# Side-chain changes in a minibinder designed against ThiS

The starting design is a helical minibinder of 93 residues. Its second and third helices, with the loop between them, rest against a largely loop-built surface of the target, the thiamine biosynthesis protein ThiS from Desulfovibrio. Every structure and every effect on binding described here comes from computational prediction, and none has been measured.

Target sequence: MSEQTYEPAPYGVTVTLEPANETRVMQVKNVQQMLSQLQIRPTTVLVIRDGGLLTPDLKLQHGDKVTVRTVVSSG

Starting design: SEKAYEALVERFANLVFKSAKRLKKKYGDGNAKALIVINKLEEFYINQENAKKQGIPVERDSLRSRARTLKRLRKKYGVEDEELLKVIEEILQ

Modelled complex:
């Protein structure tokens, strides 16, 4: 459950999930923590910020906008 | 330059893949500590290959972050791969 309280705020990381196209704001310090809270294994998604792939240990900052894109794996 | 960076990313991915294979041979499937390092190497390789298929480049700080993680894990779990260490140190210098 997300708290929808105010205008788009810099308090947290804005996370857009694909293909669902759901957006939420998360209080996370790095990519791994974000994926753990989403219960996603890193190999099943691409985490993208500004067109670049992020890795799990990379720190995230308040105001970051990231996309978590599901990889359709035939394997 | 962008081209030099992309070449380094590709070289690192290739070495990560080869390192995982070498470590599997050296330590086998029964070494739980080595498996942690091997699994991380495979995670990095798979993640980068999936990004490559979509034309998504590796963010610069993410390459260094991967190198730092591997440096810590190999030391923590006593796993040695000389070729991988050399590239890790090249990335981190």
């Amino acid at each position: 459950m997300s708290e929808q309280t105010y205008e788009p705020a810099p308090y947290g990381v804005t996370v857009t999930l694909e293909p669902a196209n759901e957006t939420r704001v998360m209080q996370v310090k790095n990519v791994q923590q974000m994926l753990s809270q989403l219960q996603i294994r890193p190999t099943t998604v691409l985490v993208i910020r500004d067109g670049g792939l992020l890795t799990p240990d990379l720190k995230l900052q308040h105001g970051d906008k990231v996309t978590v894109r599901t990889v359709v794996s035939s394997g | 330059s962008e081209k030099a960076y992309e070449a380094l990313v590709e070289r690192f991915a290739n070495l990560v893949f080869k390192s995982a294979k070498r470590l599997k041979k050296k330590y086998g499937d029964g070494n739980a500590k080595a498996l942690i390092v091997i699994n991380k190497l495979e995670e990095f390789y798979i993640n980068q290959e999936n990004a490559k298929k979509q034309g998504i480049p590796v963010e610069r700080d993410s390459l260094r972050s991967r190198a730092r993680t591997l440096k810590r894990l190999r030391k923590k779990y006593g796993v040695e791969d000389e070729e991988l260490l050399k590239v890790i140190e090249e990335i981190l210098q």

In the binder's helix 2, Glu43 and Ile46 lie against target Thr43, Ala51 meets target Leu53, and Gln54 hydrogen-bonds to target Arg69. The loop runs alongside target Leu53, pairing backbone with backbone, while Glu59 forms a salt bridge with target Arg49. Helix 3 follows the target from Leu53 to Asp57.

Each step alters the reference, meaning the best design so far, and is compared with it. Residues belong to the binder unless assigned to the target.

## 1. S62T

Ser62, in helix 3, hydrogen-bonds to the backbone of target Leu53 and Thr55 and sits against target Leu54 and Thr55. Relative to the reference, S62T makes the predicted interaction much weaker, and it is discarded.

The variant has no reliably placed complex. Threonine keeps the hydroxyl but adds a methyl branch, for which there is probably no room so close to the target backbone.

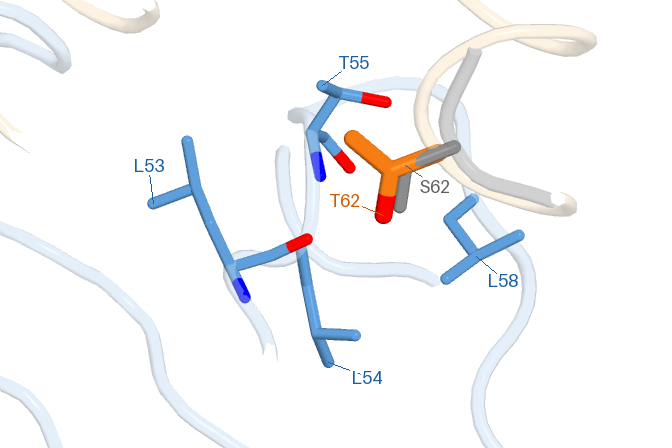
S62T overlaid on the earlier design's pose near target Leu53, Leu54, Thr55 and Leu58, with the old side chain gray, the new one orange and target residues blue. Dashes in these pictures mark polar contacts in a single prediction; the text goes by what most predictions agree on, which may be fewer bonds.

## 2. R72K

Arg72, further along helix 3, only grazes target Asp57. R72K likely leaves the binder neither tighter nor looser in the model, so the reference stands.

Lys72 makes no lasting contact with the target. The positive charge is conserved, and the arginine's marginal contact seems to contribute little.

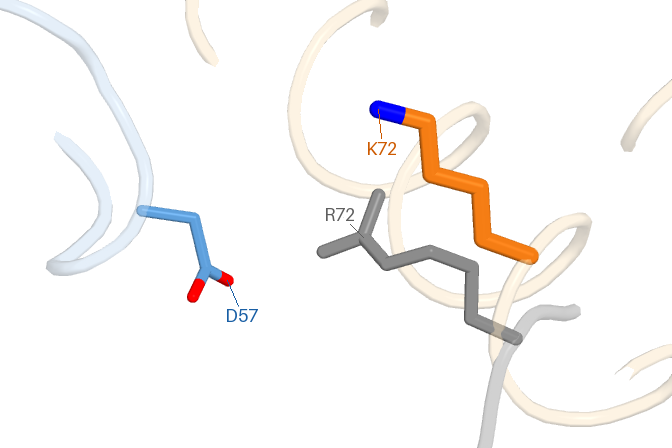
R72K beside target Asp57.

## 3. F17E and E59D

Phe17, in helix 1, does not engage the target. Glu59, in the loop, bridges to target Arg49, rests on target Gly52 and Leu54, and shares a backbone hydrogen bond with target Leu53. The pair amounts to an upgrade in predicted binding and enters the reference.

Asp59 preserves all these contacts with a shorter side chain, and Glu17 stays clear of the target. Elsewhere, Lys40 gains a salt bridge with target Asp57 and Asn50 a hydrogen bond to the backbone of target Thr43, which Glu43 no longer touches. The binder may settle slightly differently, but neither change can be credited alone.

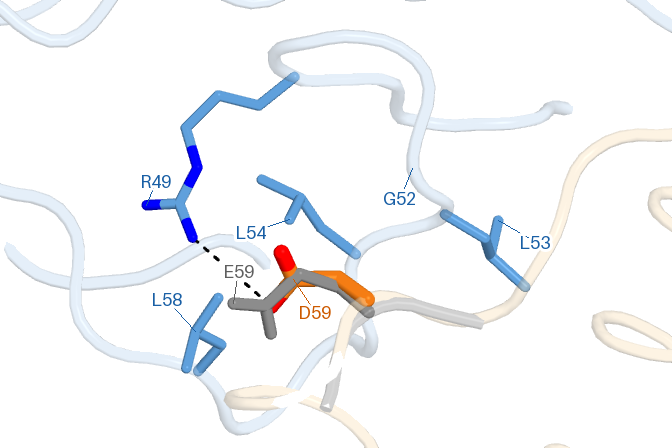
E59D among target Arg49, Gly52, Leu53, Leu54 and Leu58.

## 4. A51L

Ala51, in helix 2, holds its methyl group against target Leu53. Following A51L, the complex shows severely impaired predicted binding, and alanine is retained.

No dependable binding arrangement emerges. Although leucine suits a hydrophobic neighbour chemically, alanine probably fills the available space already, so extra bulk would push the helix away.

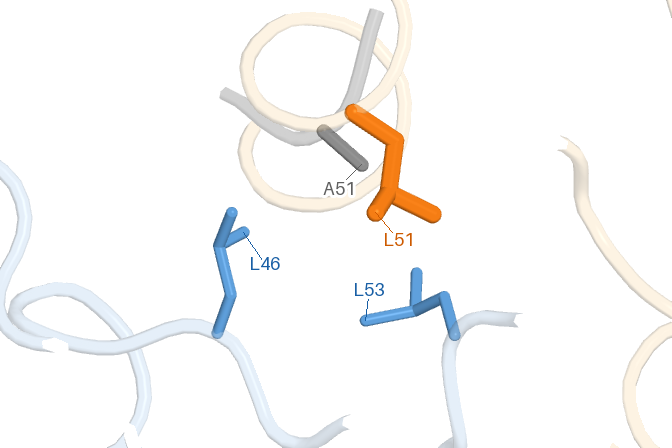
A51L with target Leu46 and Leu53.

## 5. K3E

Lys3, in helix 1, has no stable contact with the target. K3E seems inconsequential for predicted binding and is not carried forward.

Glu3 is equally uninvolved, which probably explains why reversing the charge is tolerated. A contact appears between Ser65 and target Leu58, without evident benefit.

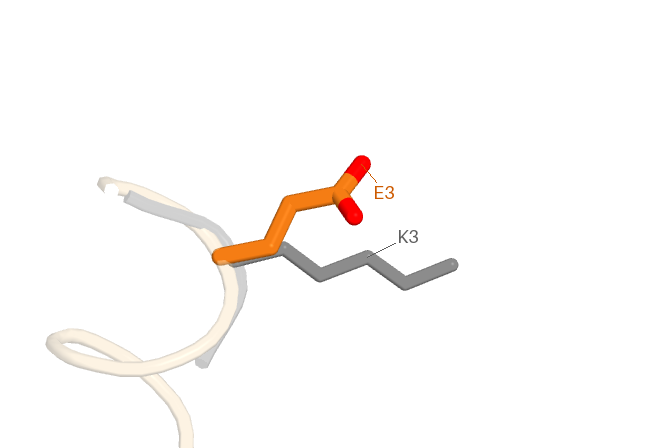
K3E, with no target residue close enough to be drawn.

## 6. E43Q, Q54N, D59S and K76N

Glu43 touches target Pro42, and Gln54 lies on target Leu46 while hydrogen-bonding to target Arg69. Asp59 holds the salt bridge with target Arg49, and Lys76 is off the interface. Together, these changes greatly weaken the modelled interaction and are dropped.

Gln43 touches target Pro42 and Thr43, and Asn76 remains uninvolved. The shorter Asn54 keeps target Leu46 but loses target Arg69. Ser59 bonds to the backbone of target Leu53 but gives up the salt bridge and the neighbouring packing. Losing the links to both target arginines is a plausible cause, though the changes are not separated.

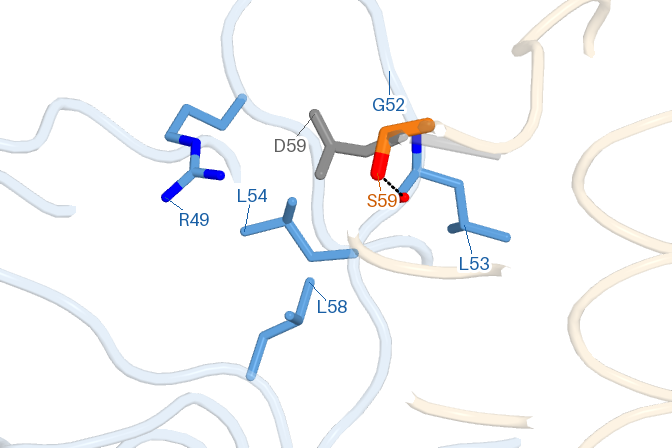
D59S among target Arg49, Gly52, Leu53, Leu54 and Leu58.

## 7. I46V, N47H, V58A and D61A

In the reference, Ile46 leans on target Thr43, and Asn47 hydrogen-bonds to the backbone of target Pro42. Val58 brushes target Leu53, and Asp61 pairs with target Arg49. This set is expected to give a far looser binder and is not kept.

The model cannot place the variant with confidence. Trimmed hydrophobic side chains, a lost charge and a bulkier ring near the target backbone could each contribute.

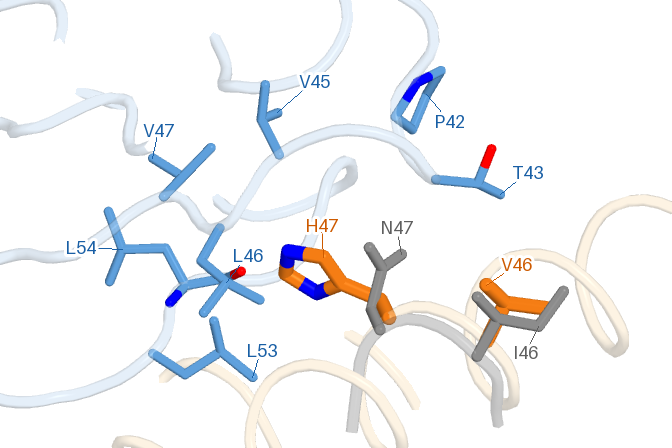
N47H and I46V near target Pro42, Thr43, Val45, Leu46, Val47, Leu53 and Leu54.

## 8. A51I, P57V, S62G and R66K

Ala51 and Pro57 both meet target Leu53, the proline through a backbone hydrogen bond. Ser62 and Arg66 both touch and hydrogen-bond to target Thr55. The combination is a major downgrade to predicted binding, leaving the reference as it is.

The complex has no well-defined arrangement. Isoleucine may crowd position 51, as inferred for leucine, while glycine removes the hydroxyl at 62 and tends to destabilize helices. No single change can be blamed.

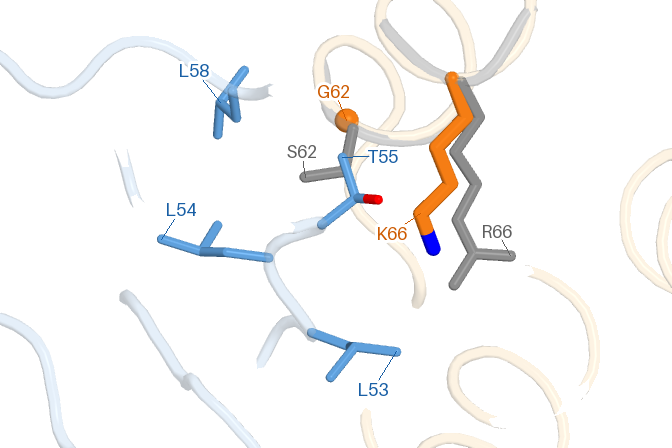
S62G and R66K overlaid on the earlier design's pose near target Leu53, Leu54, Thr55 and Leu58.

## 9. E6L, L8Q, L41I and R74M

Glu6 and Leu8 in helix 1, Leu41 in helix 2 and Arg74 in helix 3 all lack steady contact with the target. Following these changes, the complex shows improved predicted binding, and the variant becomes the reference.

The new residues also stay off the interface, yet contacts shift. Phe44 now rests on target Thr55, and the backbones of Ser62 and Arg66 bond to target Thr55 and Asp57, respectively. The Lys40 salt bridge, the Asn47 hydrogen bond and the packing of Arg66 on target Thr55 are lost. The effect is presumably indirect, perhaps through how the helices fit together, and cannot be assigned to one change.

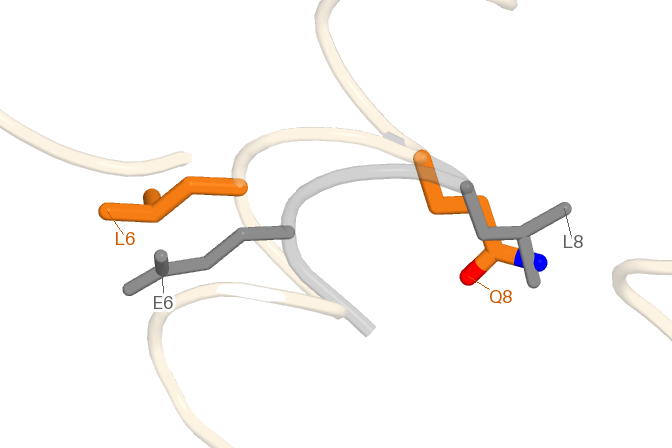
E6L and L8Q, with no target residue near enough to be shown.

## 10. D59Y

Asp59 joins the loop to target Arg49, Gly52, Leu53 and Leu54. Placed in the reference, D59Y appears strongly unfavorable to predicted binding, so aspartate stays.

No trustworthy complex is obtained. Tyrosine cannot form the salt bridge, and its ring may be too large here. This agrees with the serine variant of step 6, which also lacks the negative charge.

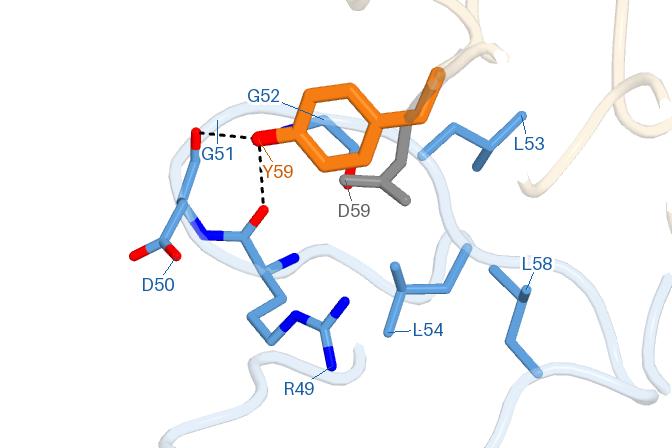
D59Y among target Arg49, Asp50, Gly51, Gly52, Leu53, Leu54 and Leu58.

## 11. V16S

Val16, in helix 1, makes no persistent contact with the target. V16S makes the computed interaction stronger and is carried into the reference.

Ser16 does not engage the target either. However, Glu43 gains contact with target Pro56, and Ser65 bonds to the backbone of target Asp57 and touches target Leu58, while Asp59 leaves target Gly52. A smaller side chain may let the helices adjust, but the contacts do not show how the effect reaches the interface.

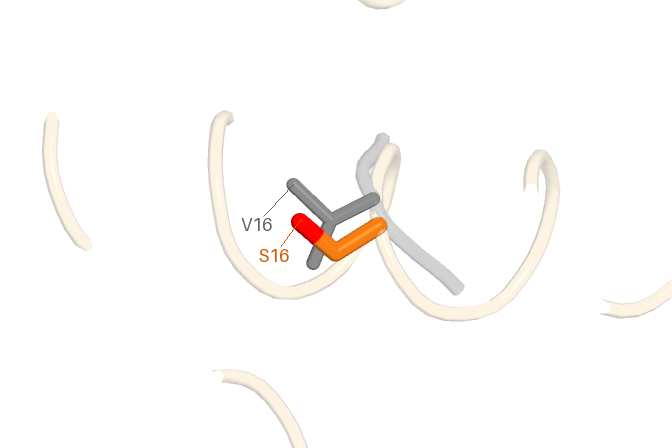
V16S, with no target residue within drawing distance.

## 12. E43P, I56R, S62T and R66A

Glu43 lies against target Pro42 and Pro56, and Ile56 against target Ile48, Gly52 and Leu53. Ser62 bonds to target Thr55, while Arg66 touches that residue and forms a salt bridge with target Asp57. The set likely yields a much looser binder in the model and is discarded.

The variant's position on the target is unresolved. S62T was damaging alone in step 1 and may be enough here. Proline within a helix and arginine on a hydrophobic patch are further possible liabilities.

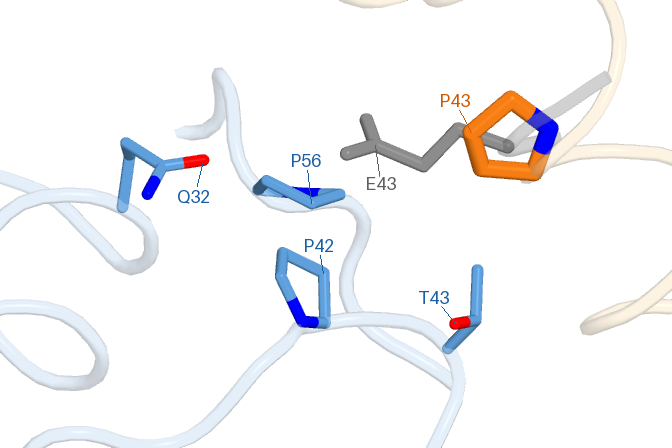
E43P overlaid on the earlier design's pose near target Gln32, Pro42, Thr43 and Pro56.

## 13. F44W

Phe44, in helix 2, sets its ring against target Thr55. F44W counts as a downgrade to predicted binding and is not adopted.

Trp44 meets target Pro56 and Asp57 instead. Glu43 loses target Pro56, and Ser62 and Ser65 give up hydrogen bonds to target Thr55 and Asp57, respectively. Gains elsewhere, including a salt bridge from Asp61 to target Arg49, do not compensate. The larger ring probably shifts the binder's seating.

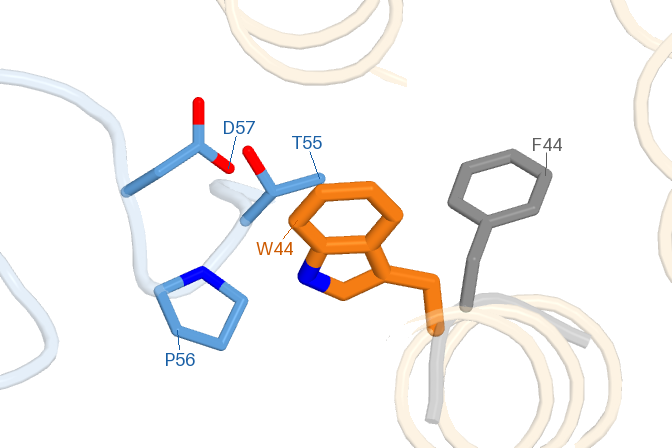
F44W with target Thr55, Pro56 and Asp57.

## 14. D61E and R66I

Asp61 only skims target Arg49 and Leu58. Arg66 rests on target Thr55 and Asp57, holding the latter by a salt bridge and a backbone hydrogen bond. Following both changes, predicted binding is essentially unchanged, and the reference stands.

The longer Glu61 bridges to target Arg49 and lies on target Leu58. Ile66 loses its salt bridge but preserves the packing and backbone bond, while Ser65 loses contacts with target Asp57 and Leu58. Gains and losses may cancel, or the charge at 66 may matter little.

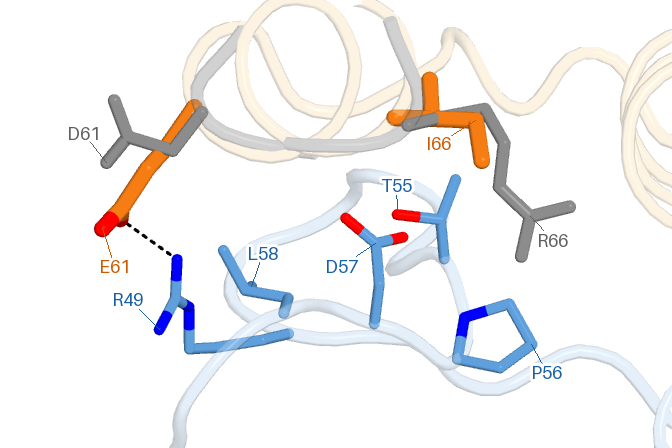
R66I and D61E near target Arg49, Thr55, Pro56, Asp57 and Leu58.

## 15. E43D, P57A, D59E and R66W

Glu43 touches target Pro42 and Pro56, Pro57 pairs with the backbone of target Leu53, and Asp59 and Arg66 bridge to target Arg49 and Asp57, respectively. The set seems to have little consequence for predicted binding and is not taken forward.

Asp43 moves to target Thr43. Ala57 keeps the backbone bond, Glu59 keeps the salt bridge, and Trp66 spreads over target Thr55, Pro56 and Asp57 with its backbone bond intact. The tolerance probably reflects the survival of these main-chain links and of the acid at 59.

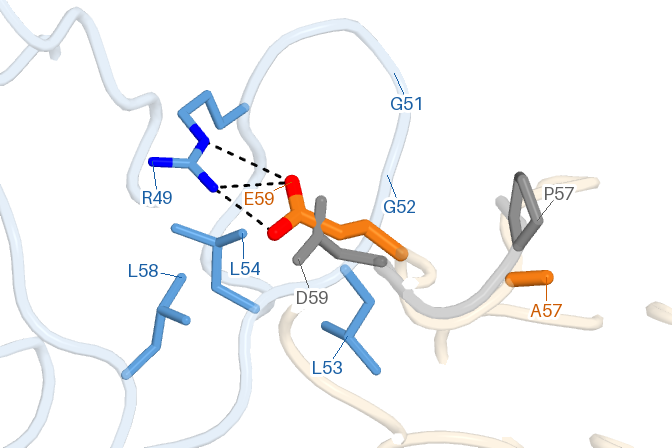
D59E and P57A near target Arg49, Gly51, Gly52, Leu53, Leu54 and Leu58.

## 16. F44V

Phe44 still lies against target Thr55. Relative to the reference, F44V makes the predicted interaction weaker, and phenylalanine is retained.

Val44 makes no steady contact. Glu43 also loses target Pro56, and Arg66 its salt bridge and packing with target Asp57. With tryptophan also unfavorable, the site seems to need a side chain large enough to reach target Thr55 without displacing its neighbours.

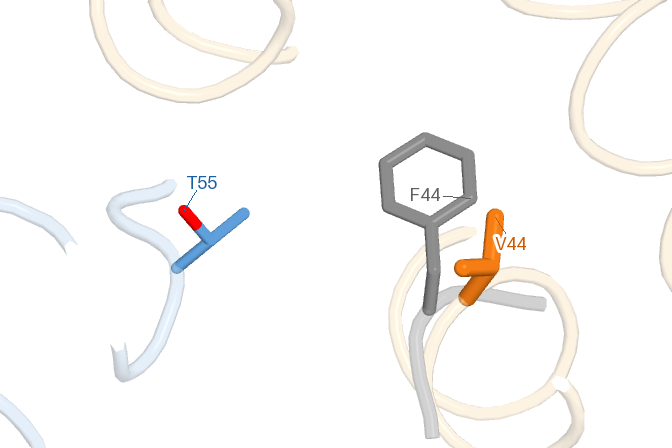
F44V beside target Thr55.

## The final design and what the target favors

The best design is the reference from step 11, carrying E6L, L8Q, V16S, F17E, L41I, E59D and R74M. It is predicted to bind far better than the starting design, with a confidently modelled interface.

Final design: SEKAYLAQVERFANLSEKSAKRLKKKYGDGNAKALIVINKIEEFYINQENAKKQGIPVDRDSLRSRARTLKRLMKKYGVEDEELLKVIEEILQ

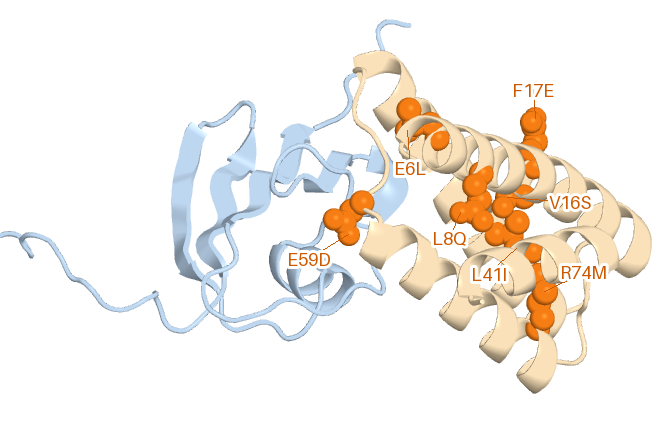
The whole final complex, with the target pale blue, the binder pale orange and side chains that differ from the start as orange spheres.

The predictions favor a binder that closely follows the target from Leu53 to Asp57, with main-chain hydrogen bonds from positions 57, 59, 62 and 66. They favor a small alanine at 51, serine at 62, phenylalanine at 44, and aspartate or glutamate at 59 facing target Arg49. Ile56 on the hydrophobic patch and Gln54 reaching target Arg69 also look worth keeping, although they were changed only alongside other residues.

Position 66 appears more permissive, accepting isoleucine or tryptophan in combination with other changes. The predictions disfavor added bulk at 51 or 62, loss of the acid at 59, and a much larger or smaller residue at 44. Since all retained changes except E59D lie off the interface, they favor preserving these close contacts while exploring the scaffold behind them.